Client: The site on this target, a phage gp6-like head-tail connector protein from Neisseriaceae, features a phenylalanine on a helix, amid many acidic residues. My starting binder is an antibody Fv, numbered sequentially along each chain.

Target: MKFITVEELKLWARIDEDGEPDSFFEALIEAASAVVLDHIGKPEHIGWDLKKPATMPKQVKQAVCLAAAALYADRENGNPLTPAVRAILMPLRSLPYA

Starting Fv: VH: EVQLVQSGPELKKPGASVKVSCKASGYTFTAHVMNWVRQAPGQGLEWMGWIYANVAHPTYADDFKGRFVFSLDTSVSTAYLQISSLKAEDTAVYYCERLTYTSNWGQGTLVTVSS VL: DIQVTQSPSSLSASVGDRVTITCITSTDISKKLNWYQQKPGKVPKLLISGASTLQPGVPSRFSGSGSGTDFTLTISSLQPEDVATYYCLQDKSAPLTFGQGTKVEIK

The predicted pose of the binder on its target:
Amino acid sequence: MKFITVEELKLWARIDEDGEPDSFFEALIEAASAVVLDHIGKPEHIGWDLKKPATMPKQVKQAVCLAAAALYADRENGNPLTPAVRAILMPLRSLPYA
Amino acid sequence: EVQLVQSGPELKKPGASVKVSCKASGYTFTAHVMNWVRQAPGQGLEWMGWIYANVAHPTYADDFKGRFVFSLDTSVSTAYLQISSLKAEDTAVYYCERLTYTSNWGQGTLVTVSS
Amino acid sequence: DIQVTQSPSSLSASVGDRVTITCITSTDISKKLNWYQQKPGKVPKLLISGASTLQPGVPSRFSGSGSGTDFTLTISSLQPEDVATYYCLQDKSAPLTFGQGTKVEIK
């Protein structure tokens, strides 16, 4: 799943032509989106139906942009769950009871 | 020098499993995406999907969701393709390829599935 | 999913001939199309990225053009070492899609 486009990421992170194909950024966005969704836990508890894009909280796009930018900035050792990402997601997070 | 060295050819019976390895050298493994590409005998190239090595996140083309699993061992800079419940139609050469504008290909691994 | 139709499936030409291979996509992919060469028994090699960017070490007789949905690989003067199968690949969005290939032979 991708919660942002390559164009949105490039605009947000001010990425010009950098010698990587767009498919690299697509893979990076898919990974960042997966990490953000996993961190939220149960999107249905915040009214987010994954099959209905209009139900996605606006903060999710911001979090995915930041997470993907963190991965891009330090490709070798980058952590997508930065303090800023965690702070944005904290109100959206549902803790699993298992 | 970038090198992708794949494991050797495999001869399998239907229903078996196979694990193809792709050992990378000459670049930072965790900074890149690894493609997997299939080529059946006498046929064209078919994109199977990719794995982003930093977080080990795979993406599969629809025809490869299920029996095909991409994985990594970053301690030895190696990507893996596992195919379960092998079918005769899985007979092909399987390539790993580093997703860059310069494009680097493994030598291919022939998997033959026959009864 | 983005379909890619490559033509012709095969061709035979004389040394020195101009050769043209075409890929047409089902949707606008801007310039996100690559061309690969696969010589018999060898692994594929990237020739052209971004529709028209020639890779280092690729002879200047190879060129790519197009944007949107119509893309062309041209070999201006076919040489014996150009005997291969050529593939285009759209890399605008996953799933990535190869053309079915064009086998080029010398008469």
């Amino acid at each position: 799943m991708k919660f942002i486009t390559v164009e949105e990421l490039k605009l947000w992170a001010r990425i010009d032509e950098d010698g990587e194909p767009d498919s690299f950024f697509e893979a990076l966005i898919e990974a960042a989106s997966a990490v953000v969704l996993d961190h939220i836990g149960k999107p249905e508890h915040i009214g987010w139906d994954l099959k209905k894009p209009a139900t996605m909280p606006k903060q999710v796009k911001q979090a995915v942009c930041l997470a993907a930018a963190a991965l891009y900035a330090d490709r070798e050792n980058g952590n997508p769950l930065t303090p800023a990402v965690r702070a944005i997601l904290m109100p959206l997070r549902s803790l699993p009871y298992a | 020098e970038v090198q992708l060295v794949q494991s050797g050819p495999e001869l399998k019976k239907p229903g078996a499993s196979v694990k193809v390895s792709c050992k990378a050298s000459g670049y930072t493994f965790t900074a890149h995406v690894m493609n997997w590409v299939r080529q059946a005998p006498g046929q064209g190239l078919e994109w199977m999907g990719w794995i982003y090595a930093n977080v080990a996140h795979p993406t599969y083309a629809d025809d490869f969701k299920g029996r095909f699993v991409f994985s990594l061992d970053t301690s030895v800079s190696t990507a893996y393709l596992q195919i379960s419940s092998l079918k005769a139609e899985d007979t092909a050469v399987y390539y790993c390829e580093r997703l860059t504008y310069t494009s680097n290909w493994g030598q291919g691994t022939l998997v033959t599935v026959s009864s | 999913d983005i379909q890619v139709t490559q033509s012709p499936s095969s061709l035979s030409a004389s040394v020195g001939d101009r050769v043209t291979i075409t890929c047409i996509t089902s949707t606008d992919i801007s310039k996100k199309l690559n061309w690969y060469q696969q010589k018999p028994g060898k692994v594929p090699k990237l020739l052209i990225s971004g529709a028209s960017t020639l890779q280092p070490g690729v002879p200047s007789r190879f060129s790519g053009s197009g944007s949107g949905t119509d893309f062309t690989l041209t070999i201006s003067s076919l040489q014996p070492e150009d005997v291969a199968t050529y593939y285009c690949l759209q890399d605008k969005s996953a799933p990535l899609t190869f053309g079915q290939g064009t086998k080029v032979e010398i008469k």

Consultant: That is the target's F24, which heavy-chain V33 rests against. All structures and outcomes here are model predictions, so experiments could show something different.

Client: Does heavy-chain V33L+N54H+L99F bring stronger predicted binding than the starting design?

Consultant: No, predicted binding weakens sharply. In the parent, V33 touches target F24 and A27, N54 hydrogen-bonds to the target R75 backbone, and L99 meets target P21 and S23. The mutant has no reliable pose. All three replacements add bulk, so crowding is plausible, but none can be singled out.

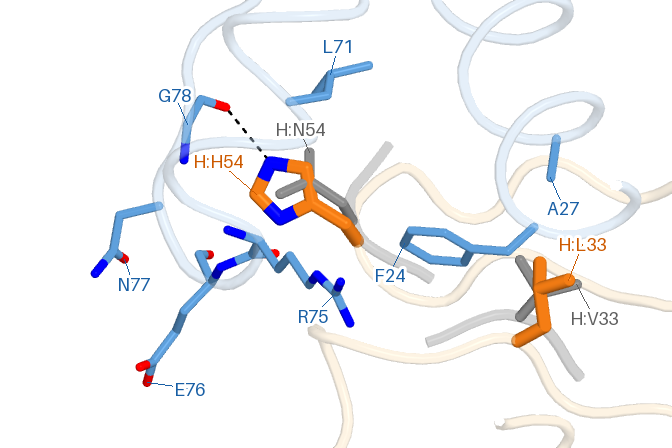
Heavy-chain N54H and V33L near target F24, A27 and R75, with old side chains gray, new ones orange and target residues blue. The close-ups each come from a single predicted structure, whose polar contacts are dashed; the text goes by what most predictions agree on, which may be fewer bonds.

Client: Is heavy-chain H57L+T59N with light-chain K32Y expected to bind less well than the parent?

Consultant: Yes, far weaker binding is predicted. H57 lies against target E30 and A31, T59 hydrogen-bonds to that E30, and K32 forms a salt bridge with target D22. The mutant cannot be placed confidently, perhaps because it disturbs partners of two carboxylates at once.

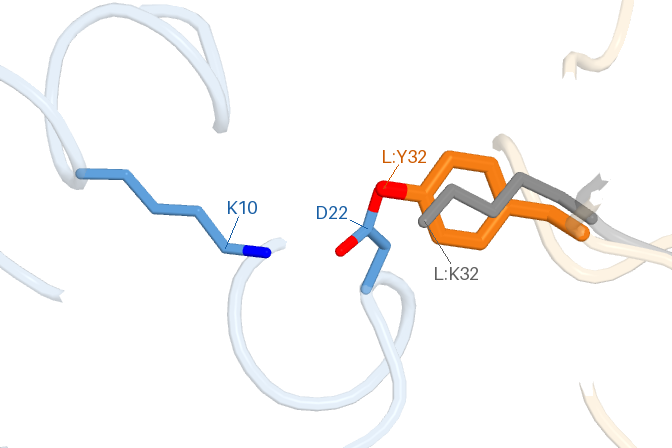
Light-chain K32Y, laid onto the parent's pose, near target K10 and D22.

Client: Is heavy-chain T59L with light-chain D91F modelled as worse at binding?

Consultant: Yes, it is predicted to be much worse, with no dependable pose. Leucine cannot keep threonine's hydrogen bond to target E30, and phenylalanine puts a large ring where D91 only grazes target P21, D22 and S23. Either could be responsible.

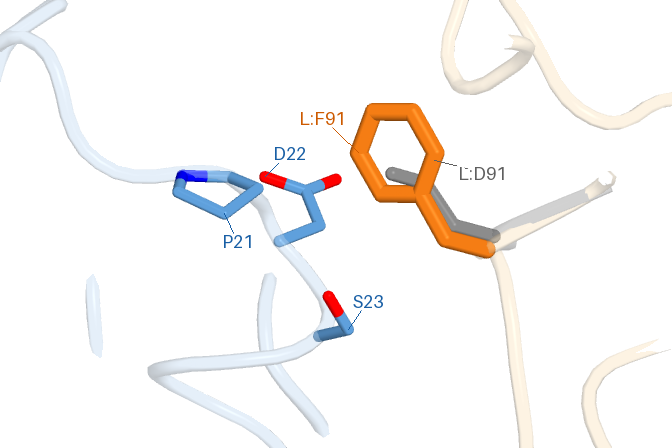
Light-chain D91F, laid onto the parent's pose, near target P21, D22 and S23.

Client: How does computed binding shift, if at all, with heavy-chain V55L?

Consultant: It shifts strongly upward in the prediction. Valine scarcely reaches target A31 and L71, whereas leucine packs against both and against target P80. The extra carbon probably lets it fill a hydrophobic gap. Heavy-chain N54 also moves its hydrogen bond from the backbone of target R75 to that of G78. This mutant becomes the parent.

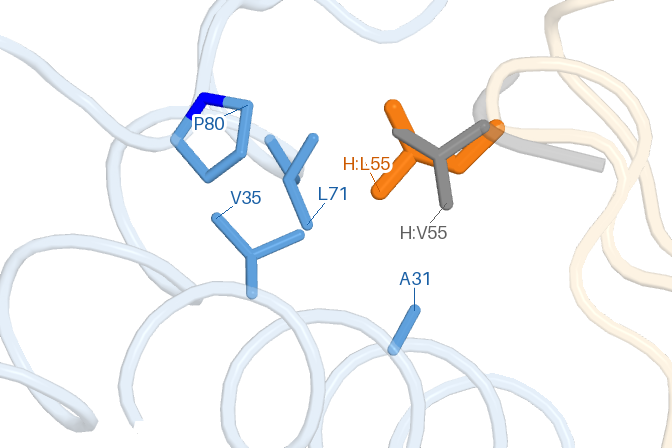
Heavy-chain V55L among target A31, V35, L71 and P80.

Client: Is predicted binding impaired by light-chain S93H+A94R?

Consultant: Yes, the model has it impaired. Histidine hydrogen-bonds to target E26, which serine only brushes. Arginine keeps alanine's backbone hydrogen bond to E26 and adds a salt bridge with target E30. These gains don't explain the decline, so the parent stays.

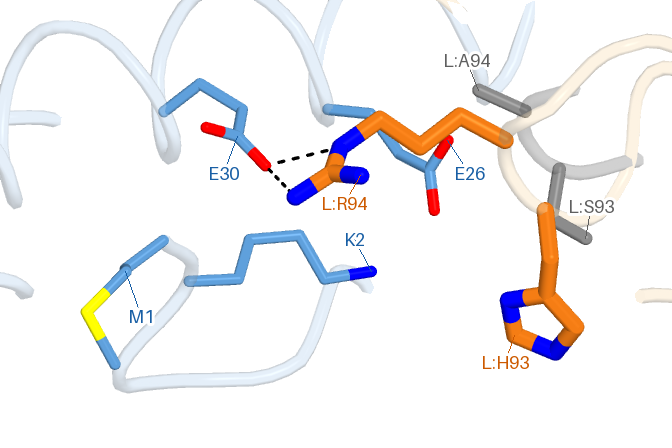
Light-chain A94R and S93H near target K2, E26 and E30.

Client: Is heavy-chain Y101F expected to strengthen binding?

Consultant: No, predicted binding roughly matches the parent's. Both rings lie along target G19, E20 and P21, suggesting that the hydroxyl adds little here. Light-chain D91 gains a hydrogen bond to target S23, but the replacement is not kept.

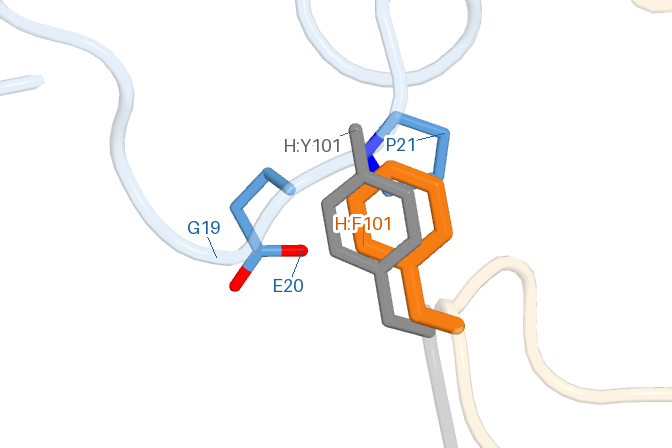
Heavy-chain Y101F against target G19, E20 and P21.

Client: Is weaker binding predicted for heavy-chain Y101W with light-chain K92Y?

Consultant: Yes, weaker binding is expected. Tryptophan covers the same target loop residues as Y101, although heavy-chain L99 loses contact with target P21. Tyrosine at 92 gives up lysine's salt bridges with target E7 and D22 and hardly touches target E26. The lost charge is a likely cause, though it isn't isolated.

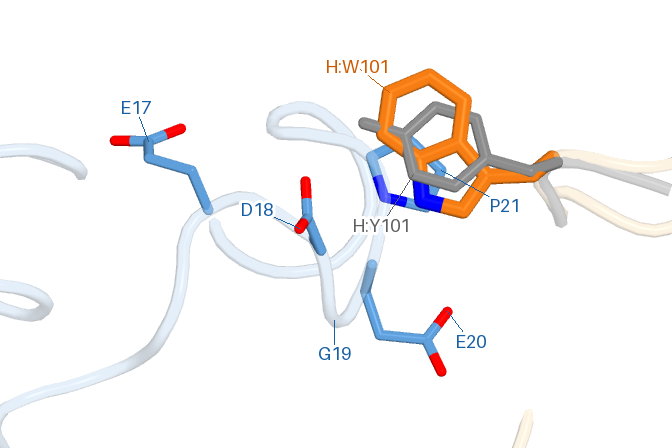
Heavy-chain Y101W beside the target loop from E17 to P21.

Client: Is light-chain S93T modelled as a worse binder than the parent?

Consultant: No, it is predicted to be about equivalent. Threonine hydrogen-bonds to target K2 and E26, where serine makes only slight contact with E26. Such bonds may merely replace bonds to water. The parent is unchanged.

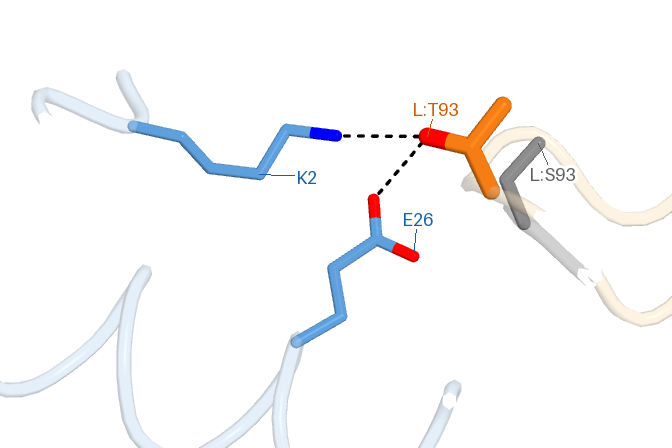
Light-chain S93T near target K2 and E26.

Client: Which way, if any, does light-chain A94Q move predicted binding?

Consultant: Downward, in the model. Glutamine retains the backbone hydrogen bond to target E26 and adds a bond to target E30. As with arginine, reaching E30 brings no benefit. Immobilizing a long side chain may cost more than the contact returns, so alanine stays.

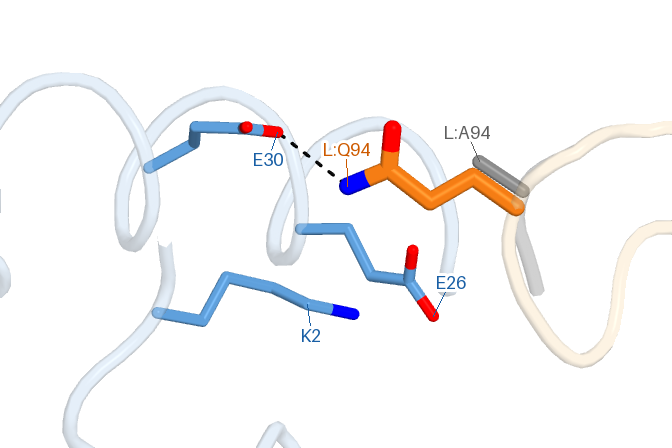
Light-chain A94Q near target K2, E26 and E30.

Client: Does heavy-chain A31S+H57F+Y101R impair computed binding?

Consultant: Yes, severely, according to the prediction. Serine touches target R75 as alanine does, and phenylalanine extends histidine's contacts to target A34. Arginine hydrogen-bonds to the backbone of target D18 and G19 but abandons the ring's packing on target E20 and P21. That loss may matter, although the other replacements could contribute.

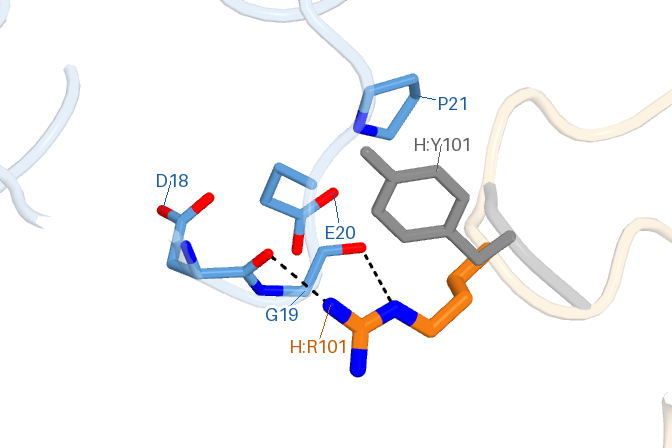
Heavy-chain Y101R beside target D18, G19, E20 and P21.

Client: Is heavy-chain N54Q+L99I expected to bring stronger binding?

Consultant: Yes, stronger binding is predicted. Asparagine bonds to the backbone of target G78, while the longer glutamine bonds to both G78 and E76 and rests on E76. Isoleucine keeps leucine's contacts with target P21 and S23 and adds F24, a good match for a branched hydrocarbon. Heavy-chain T30 loses its bond to target E76, and heavy-chain L55 leaves target P80. The credit can't be divided, and both replacements enter the parent.

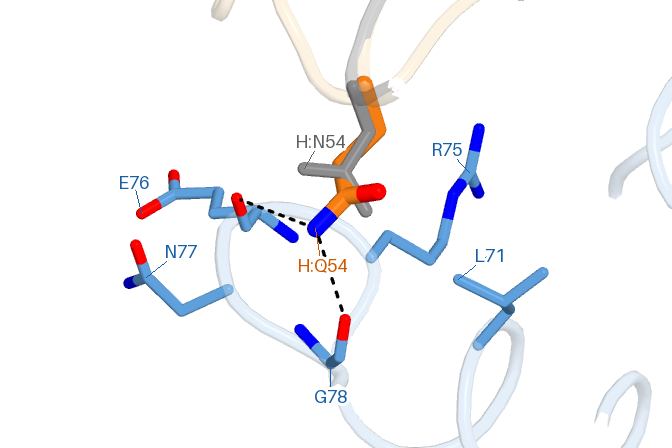
Heavy-chain N54Q beside target R75, E76, N77 and G78.

Client: Is heavy-chain A31S+H32D+Y101R predicted to bind less well?

Consultant: Yes, much weaker binding is expected. Serine preserves alanine's contacts with target R75. Aspartate, replacing a histidine that makes little contact, forms a salt bridge with R75 but sits near the like charge of target E20. Arginine packs only against target G19, losing tyrosine's contacts with E20 and P21. Both Y101R mutants also carry A31S, so arginine remains only a suspect.

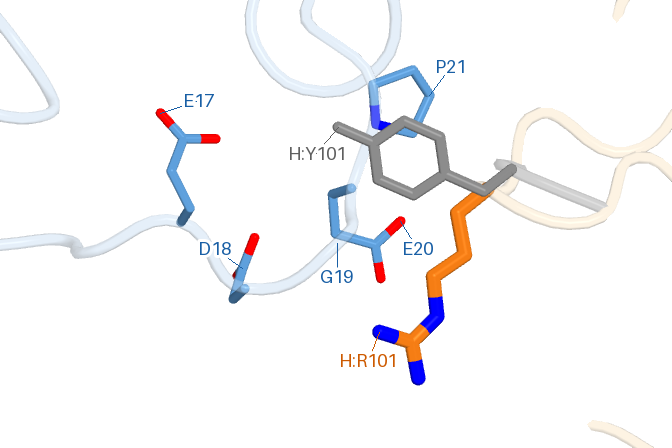
Heavy-chain Y101R beside the target loop from E17 to P21.

Client: Is heavy-chain T59D with light-chain D91Q+A94Y predicted to be worse at binding?

Consultant: Yes, it is computed to be far worse, and the pose shifts. Aspartate loses threonine's hold on target E30, plausibly through charge repulsion. Glutamine settles on target P21, while tyrosine trades the backbone bond to target E26 for one to S23 and lies against P21, S23 and F24. Heavy-chain T28, A31 and V33 all lose contacts, so the new packing seems to come at the expense of the original fit.

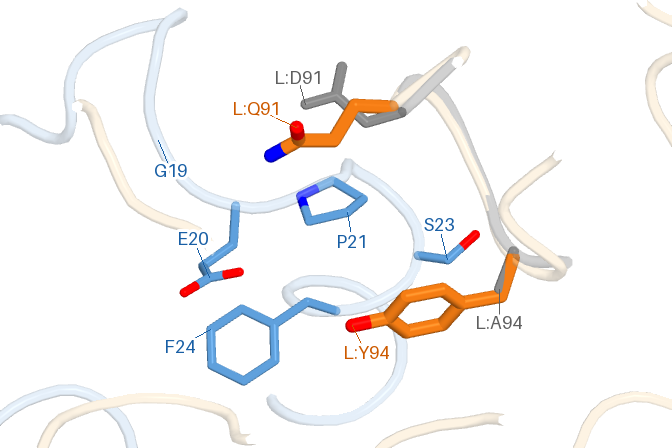
Light-chain A94Y and D91Q near target P21, S23 and F24, with the parent laid onto the mutant's pose.

Client: How does modelled binding shift with heavy-chain A53V+Y101F and light-chain Q55L?

Consultant: It is predicted to shift upward. Phenylalanine gives up the hydrogen bond that this parent's tyrosine makes to the target E20 backbone, but extends the ring's packing to target D18. The other two positions have no steady target contact before or after. Since Y101F alone was neutral in an earlier parent, they may help indirectly, but the contacts don't settle it. All three are carried forward.

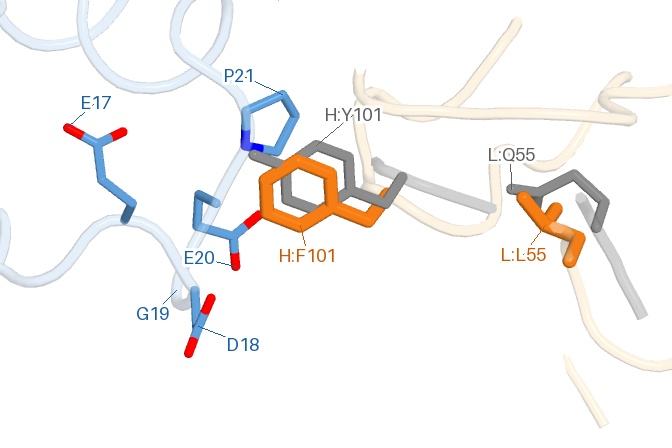
Heavy-chain Y101F and light-chain Q55L, with target residues E17 to P21.

Client: Is predicted binding impaired by heavy-chain T28H+F101V with light-chain D91N?

Consultant: Yes, it is modelled as impaired. Histidine adds a hydrogen bond to target E76, which threonine only rests against. Valine keeps target G19 and E20 but loses D18 and P21, and asparagine drops aspartate's hydrogen bond to target S23. Those losses probably outweigh the gain.

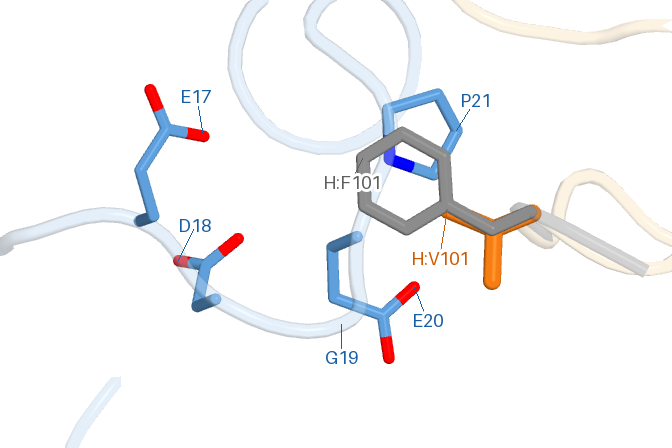
Heavy-chain F101V beside the target loop from E17 to P21.

Client: Which design is best overall?

Consultant: The current parent, with heavy-chain A53V+N54Q+V55L+L99I+Y101F and light-chain Q55L. It is predicted to bind far better than the start, with a confidently modelled interface.

Final Fv: VH: EVQLVQSGPELKKPGASVKVSCKASGYTFTAHVMNWVRQAPGQGLEWMGWIYVQLAHPTYADDFKGRFVFSLDTSVSTAYLQISSLKAEDTAVYYCERITFTSNWGQGTLVTVSS VL: DIQVTQSPSSLSASVGDRVTITCITSTDISKKLNWYQQKPGKVPKLLISGASTLLPGVPSRFSGSGSGTDFTLTISSLQPEDVATYYCLQDKSAPLTFGQGTKVEIK

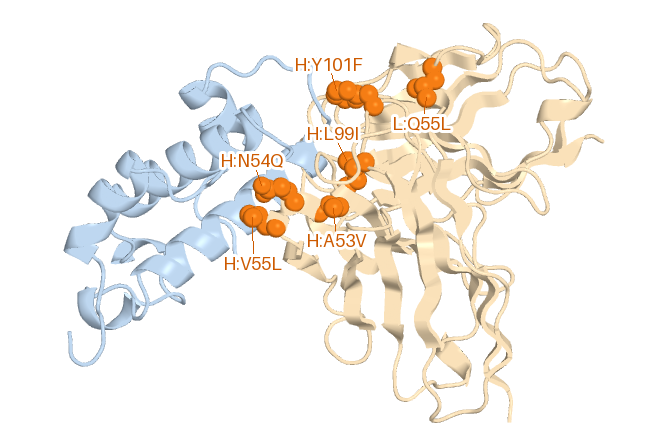
The whole final complex, with the target pale blue, the binder pale orange and side chains that differ from the start as orange spheres.

Client: What does this target want from a binder?

Consultant: The predictions favor hydrophobic side chains fitted to its helices. The clearest case is leucine at heavy-chain 55, reaching target L71. Heavy-chain V33, W50, Y52 and I99 cover the stretch from target S23 to A31, including F24. The target's loops appear to suit a tyrosine or phenylalanine ring at heavy-chain 101, along G19 to P21, and a glutamine at heavy-chain 54, bonding to the backbone of E76 and G78.

They also favor keeping the polar partners: light-chain K32 for target E17 and D22, light-chain K92 for target E7, light-chain D91 for target S23, and heavy-chain T59 for target E30. That evidence is less direct, because those positions change only in combinations.

They disfavor long or bulky side chains at light-chain 94 and, more tentatively, losing the ring at heavy-chain 101 or enlarging several interface residues together. An extra hydrogen bond or salt bridge does not, by itself, mean stronger predicted binding.